# Designing a minibinder for the BEN domain of human BEN domain-containing protein 3

Target BEN domain: ASDHVVDTQDLTEFLDEASSPGEFAVFLLHRLFPELFDHRKLGEQYSCYGDGGKQELDPQRLQIIRNYTEIYFPDMQEEEAWLQQCAQRINDELEGLGLDA

Starting minibinder, 84 residues: SGEEKRARQQFIRDLEKIVAAVPARIPRLEVRIAELQEQLATGDSGGATRAQVERRLRKAQGAFAMLTSVKANIKALIARLKAM

Predicted structure:
Amino acid sequence: ASDHVVDTQDLTEFLDEASSPGEFAVFLLHRLFPELFDHRKLGEQYSCYGDGGKQELDPQRLQIIRNYTEIYFPDMQEEEAWLQQCAQRINDELEGLGLDA
Amino acid sequence: SGEEKRARQQFIRDLEKIVAAVPARIPRLEVRIAELQEQLATGDSGGATRAQVERRLRKAQGAFAMLTSVKANIKALIARLKAM
């Protein structure tokens, strides 16, 4: 499991690679929830807040993702923006639908 | 409080490290954007279709805009924290 550490180098790489706040949030998701993306593919059983009858993500780690995202993308402080741009993208990634072609 | 001030100073230092590091790609994105714009202008794309070049350009422009905004946001936040 994760020890909930995201250092400055990680943040720099994620910001450099991301093209949107949602992509940044997904990089954090993989860093902080590595157990969901191993060979067992447990991420398919989860959503951010338990939507669709799924289990909710660990709220503490999700809040860490949200805190970092809001620092660099202040518009994500608005709940609707967070839900539409980041939470939705995280949910898509958990289901394996986050591929951009 | 003194504890709050120390936490704020550490946060400022972390932000300063990030703002120094994150924009390393900005000059390369400027070059990449110019190359893609030239490919569209001349039609010489080295085998890529026009649609592929347009997609690559939008991605590069998006990344540039995002990094530029993040840099500005971090600098503004640092300034506000130092003014407290």
């Amino acid at each position: 499991a994760s020890d909930h550490v995201v250092d400055t180098q990680d943040l720099t790489e994620f910001l450099d690679e991301a093209s949107s706040p949602g992509e940044f949030a997904v990089f954090l998701l993989h860093r902080l929830f590595p157990e969901l993306f191993d060979h067992r593919k447990l991420g398919e059983q989860y959503s951010c807040y338990g939507d669709g009858g799924k289990q909710e993500l660990d709220p503490q780690r999700l809040q860490i993702i949200r805190n970092y995202t809001e620092i660099y993308f202040p518009d994500m402080q608005e709940e609707e923006a967070w839900l539409q741009q980041c939470a939705q993208r995280i949910n898509d990634e958990l289901e394996g639908l986050g591929l951009d072609a | 409080s003194g504890e709050e001030k120390r936490a704020r100073q550490q946060f400022i230092r972390d932000l300063e490290k990030i703002v120094a590091a994150v924009p390393a790609r900005i000059p390369r994105l400027e070059v990449r954007i110019a190359e893609l714009q030239e490919q569209l202008a001349t039609g010489d794309s080295g085998g890529a279709t026009r649609a592929q070049v347009e997609r690559r350009l939008r991605k590069a422009q998006g990344a540039f805009a995002m990094l530029t905004s993040v840099k500005a946001n971090i600098k503004a936040l640092i300034a506000r924290l130092k003014a407290m």

The target site combines helical residues (Thr8, Leu11, Thr12, Leu15, Asp16, Glu17, Ile71, Tyr72, Pro74) with loop residues (Ala18, Ser19, Ser20, Phe73). Every structure and effect described here is computed rather than measured.

Each mutant makes swaps in the parent sequence, meaning the best binder so far. The first parent is the starting design, which cannot be placed reliably on the target.

## Mutant 1

What happens with glutamate in place of Pro23, lysine in place of both Arg25 and Ala63, and tyrosine in place of Leu77?

Prediction: The mutant scores far above the start and becomes the parent sequence. On the binder's first helix, Lys25 forms a salt bridge with target Asp16. On the second, Lys63 rests against that same aspartate and hydrogen bonds to the target backbone at Leu15, Asp16 and Ala18, while binder Tyr77 lies against target Ile71.

Lysine can reach backbone carbonyls where a target helix gives way to a loop, which alanine cannot do. Binder Glu23 makes no lasting contact, though removing proline may steady its helix. Because the swaps arrive together, none earns the credit alone.

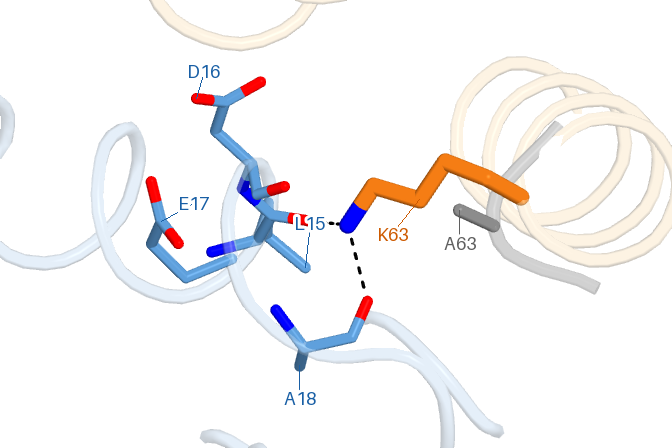
Lysine (orange) in place of binder Ala63 (gray), with target Leu15, Asp16, Glu17 and Ala18 in blue. The close-ups each come from a single predicted structure, whose polar contacts are dashed; the discussion ignores those that don't recur across predictions.

## Mutant 2

How does leucine in place of Ile74, on the second helix, fare?

Prediction: The swap is predicted to be tolerated, with no real gain, so the parent sequence stays. Both hydrophobic isomers lie against target Tyr72. Binder Val70 loses that tyrosine, while binder Lys63 and Met66 pick up target Ala18 and Ser20 respectively, shifts that may offset each other.

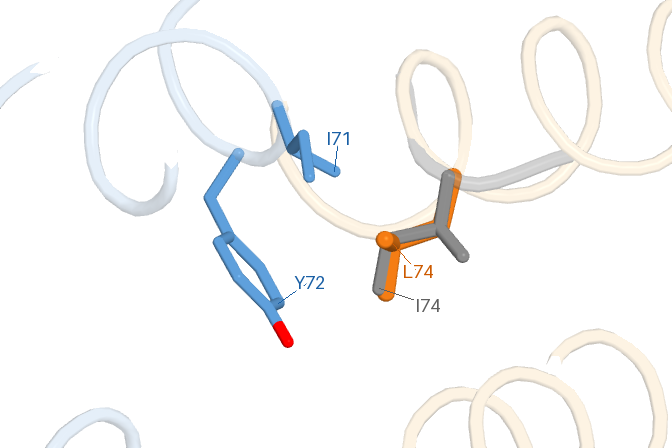
Leucine in place of binder Ile74, with target Ile71 and Tyr72.

## Mutant 3

What is the effect of asparagine in place of Lys25?

Prediction: It is computed to be highly unfavorable and is dropped. The salt bridge to target Asp16 becomes a hydrogen bond from a shorter, neutral side chain. New contacts from binder Phe11, Lys17 and Leu67 to target Tyr68, Thr8 and Leu15, respectively, do not compensate, suggesting that positive charge matters here.

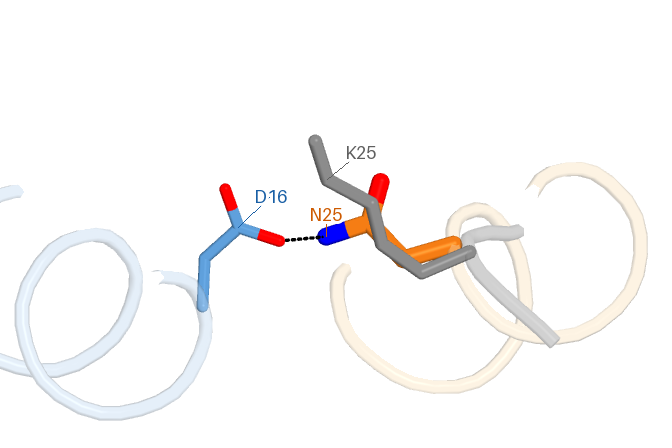
Asparagine in place of binder Lys25, with target Asp16.

## Mutant 4

What follows from phenylalanine in place of both Ile18 and Leu67, plus tyrosine in place of Ile74?

Prediction: This mutant scores far below the parent sequence and is set aside, its placement uncertain. In the parent, binder Ile18 nestles among target Thr8, Leu11 and Tyr72, binder Leu67 grazes target Leu15, and binder Ile74 meets target Tyr72. Aromatic rings may be too bulky for one or more of these spaces.

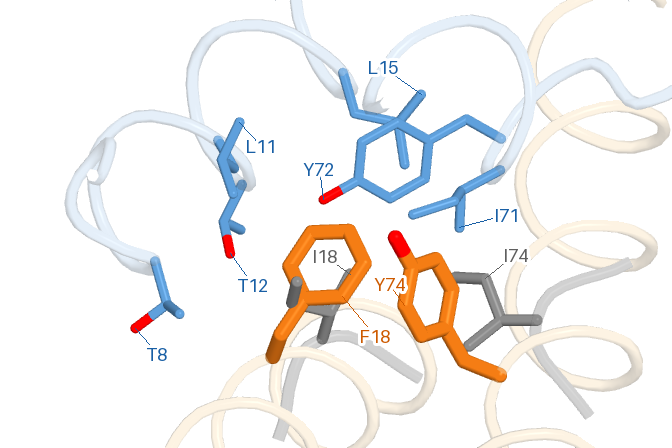
Phenylalanine and tyrosine in place of binder Ile18 and Ile74, with target Thr8, Leu11, Leu15 and Tyr72.

## Mutant 5

What about aspartate in place of Glu38, leucine in place of Ile74 and arginine in place of Tyr77?

Prediction: The combination is predicted to be very damaging, and the parent sequence stands. Binder Arg77 only brushes target Ile71, and binder Met66 loses target Ala18 and Ser19. Position 38 has no persistent contact either way, and Leu74 is tolerated alone. The likeliest cause is therefore trading a ring for a charged group beside hydrophobic Ile71.

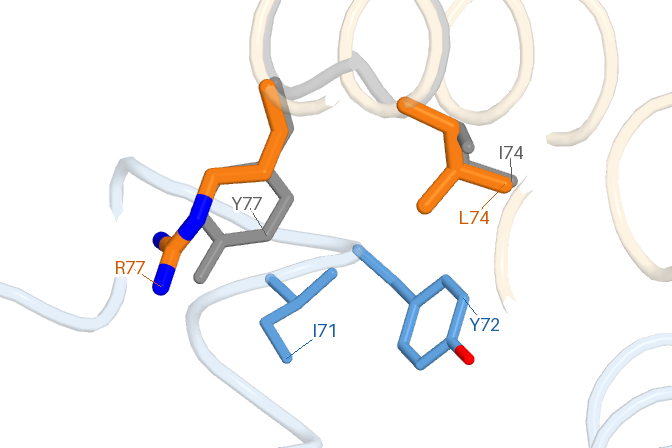
Leucine and arginine in place of binder Ile74 and Tyr77, with target Ile71 and Tyr72.

## Mutant 6

How does the binder respond to valine in place of Asp14, phenylalanine in place of Val22, tyrosine in place of Lys63 and isoleucine in place of Met66?

Prediction: Scoring far below the parent sequence, the mutant is discarded. It has no dependable docking arrangement. In the parent, Asp14 skims target Thr8, Val22 lacks a regular partner, and Met66 lies across target Ala18, Ser19 and Phe73. Losing the hydrogen bonds of Lys63 or the flexible reach of methionine could explain the fall.

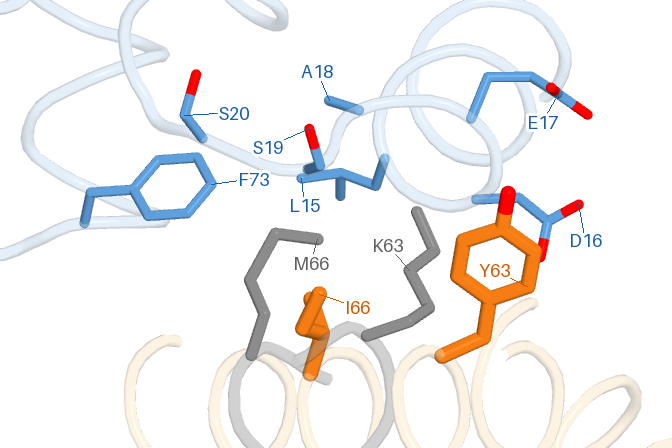
Tyrosine and isoleucine in place of binder Lys63 and Met66, with target Leu15 through Ser20 and Phe73.

## Mutant 7

What comes of glutamine in place of Arg28, leucine in place of Ile74 and histidine in place of Lys75?

Prediction: The mutant scores slightly above the parent sequence, and all three swaps carry forward. Binder Leu74 keeps the contact with target Tyr72, while positions 28 and 75 do not consistently touch the target before or after. The contacts do not explain this small gain.

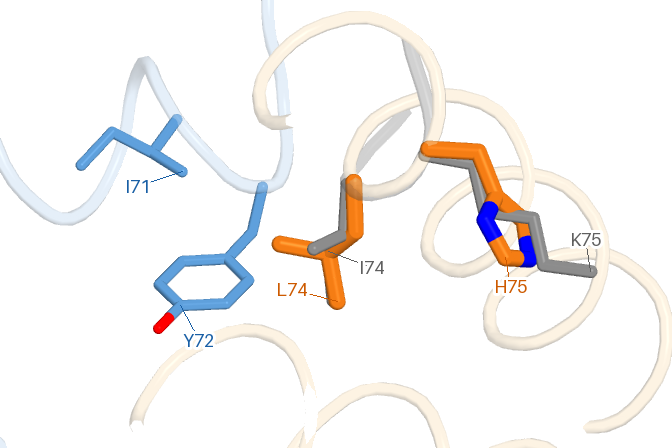
Leucine and histidine in place of binder Ile74 and Lys75, with target Ile71 and Tyr72.

## Mutant 8

What does tyrosine in place of Asn73, on the second helix, do?

Prediction: This swap is computed to be strongly unfavorable and is not kept. Binder Asn73 hydrogen bonds to the backbone of target Tyr72 and sits against target Pro74; with tyrosine there, the binder has no convincing placement. A compact amide probably meets the backbone at a distance and angle that a large ring cannot match.

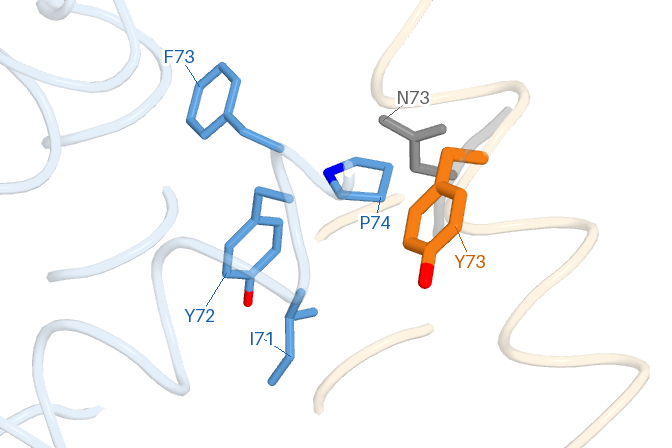
Tyrosine in place of binder Asn73, with target Ile71, Tyr72, Phe73 and Pro74.

## Mutant 9

What results from glutamine in place of Asp14, tyrosine in place of Lys63, and phenylalanine in place of both Leu67 and Val70?

Prediction: These swaps are predicted to be severely damaging, so the parent sequence remains. The modelled complex becomes unreliable. In the parent, Val70 fits against target Leu15, Tyr72 and Phe73. Larger rings may crowd this hydrophobic patch, and the lysine that bonds to the target backbone is again missing.

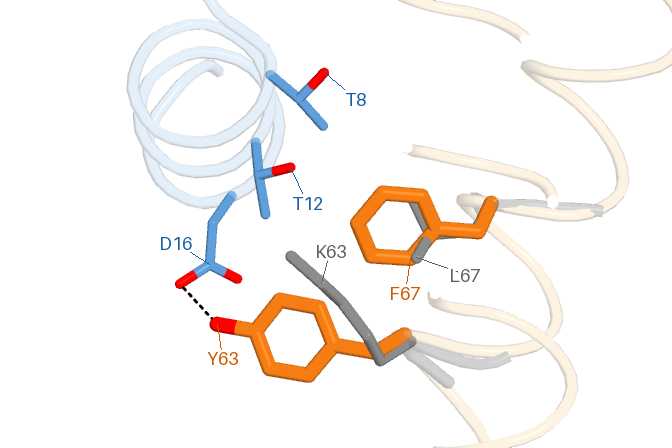
Tyrosine and phenylalanine in place of binder Lys63 and Leu67, with the old binder overlaid on the new pose and target Thr8, Thr12 and Asp16 drawn.

## Mutant 10

Where does a mutant land with histidine in place of Lys25, tyrosine in place of Lys63, isoleucine in place of Met66 and leucine in place of Val70?

Prediction: It scores far below the parent sequence, which is retained. No trustworthy arrangement emerges. Both lysines that engage target Asp16 disappear, and both residues against target Phe73 change shape. Mutant 3 makes the loss of Lys25 a plausible contributor, but the effects cannot be separated.

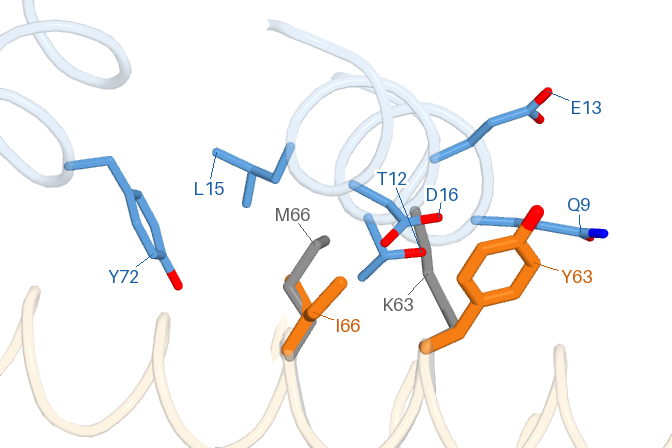
Isoleucine and tyrosine in place of binder Met66 and Lys63, with the old binder overlaid on the new pose and target Thr12, Leu15, Asp16 and Tyr72 drawn.

## Mutant 11

How does glutamate in place of Phe11, on the first helix, compare?

Prediction: The swap is predicted to be advantageous and joins the parent sequence. Binder Phe11 leans on target Ile71, whereas Glu11 finds no lasting partner, and binder Val70 also loses target Tyr72. These lost contacts do not account for the improvement. Glutamate may simply suit a partly exposed helical position better.

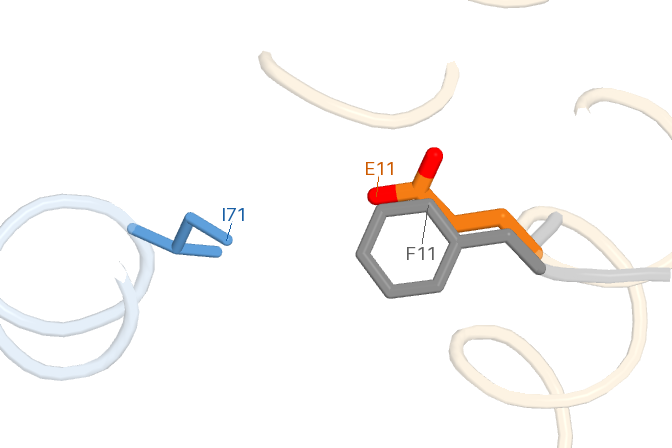
Glutamate in place of binder Phe11, with target Ile71.

## Mutant 12

What happens with leucine in place of Met84?

Prediction: The mutant scores about level with the parent sequence and is not adopted. Neither side chain engages the target from this loop at the binder's C terminus, which probably explains the indifference.

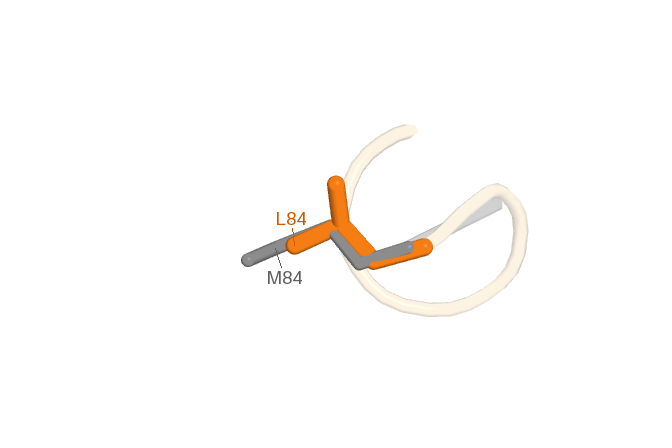
Leucine in place of binder Met84, with no target residue near enough to draw.

## Mutant 13

What is the effect of leucine in place of Ala21, methionine in place of Asn73 and isoleucine in place of Tyr77?

Prediction: Together they are computed to be very unfavorable, and none is kept. The binder's position becomes doubtful. Its small Ala21 had rested on target Thr12, where leucine may not fit. Methionine cannot reproduce asparagine's backbone hydrogen bond, and isoleucine may cover target Ile71 less well than tyrosine. Any of these could contribute.

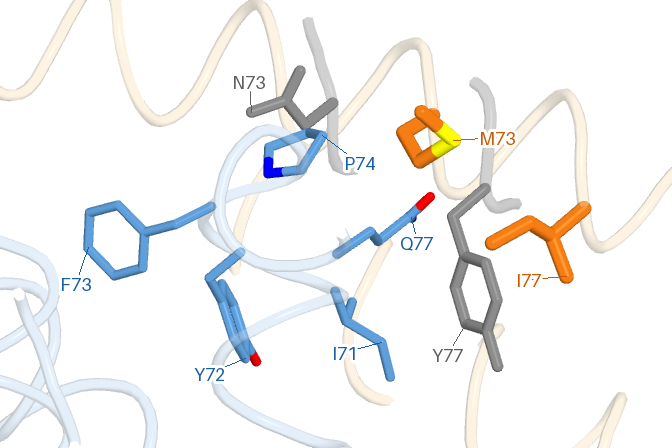
Methionine and isoleucine in place of binder Asn73 and Tyr77, with target Ile71 through Pro74 and Gln77.

## Mutant 14

What about threonine in place of both Met66 and Val70, with leucine in place of Asn73?

Prediction: The result scores far below the parent sequence and is dropped. It lacks a well-defined placement. Threonines bring hydroxyl groups to positions that faced target Phe73, while leucine removes the amide that bonded to the target backbone. This reversal of polar and nonpolar character probably mismatches the surface.

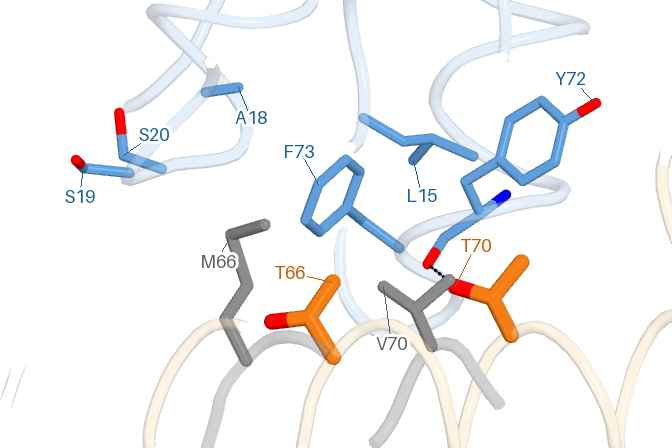
Threonines in place of binder Met66 and Val70, with target Leu15, Ala18, Ser19 and Phe73.

## Mutant 15

What follows from alanine in place of Ile18, tyrosine in place of Ala21 and tryptophan in place of Leu67?

Prediction: The set is predicted to be highly damaging, leaving the parent sequence unchanged. The mutant cannot be docked with confidence. Alanine may leave a gap beside target Thr8, Leu11 and Tyr72, while the large rings may collide with the target helix around Thr12 and Leu15.

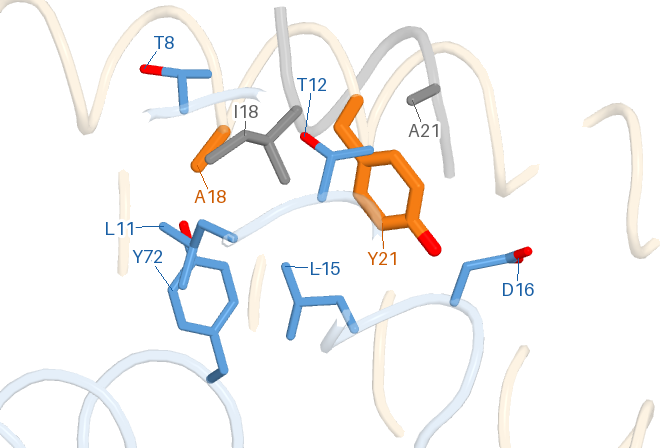
Alanine and tyrosine in place of binder Ile18 and Ala21, with target Thr8, Leu11, Thr12 and Tyr72.

## What this target wants from a binder

The best design is mutant 11, which also inherits the swaps of mutants 1 and 7. It scores far above the start, and its interface is predicted with confidence.

Final sequence: SGEEKRARQQEIRDLEKIVAAVEAKIPQLEVRIAELQEQLATGDSGGATRAQVERRLRKAQGKFAMLTSVKANLHAYIARLKAM

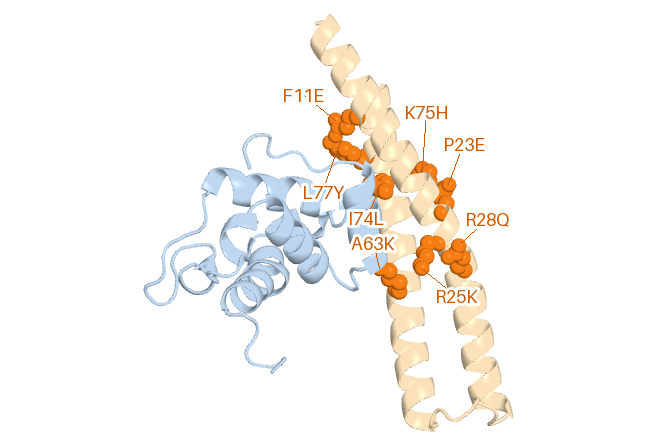
The final complex, with the target pale blue, the binder pale orange and side chains that differ from the start as orange spheres.

The predictions favor three polar anchors on the binder: positively charged Lys25 for target Asp16, long Lys63 for the target backbone at Leu15, Asp16 and Ala18, and compact Asn73 for the backbone of target Tyr72. Single swaps support Lys25 and Asn73, while the case for Lys63 rests on contacts and combined swaps.

They also favor hydrophobic side chains of modest size, mostly on evidence from combined swaps. Binder Ile18 and small Ala21 face the target helix from Thr8 to Thr12, flexible Met66 and compact Val70 meet target Phe73, and either leucine or isoleucine at 74 suits target Tyr72. The ring of binder Tyr77 covers target Ile71.

Designs fare worse in these predictions when they remove an anchor, or when their swaps include aromatic bulk at binder positions 18, 21, 67 or 70, or arginine at 77. Extra contact is not itself the goal: at binder position 11, the predictions prefer a glutamate with no steady partner to a phenylalanine that touches the target.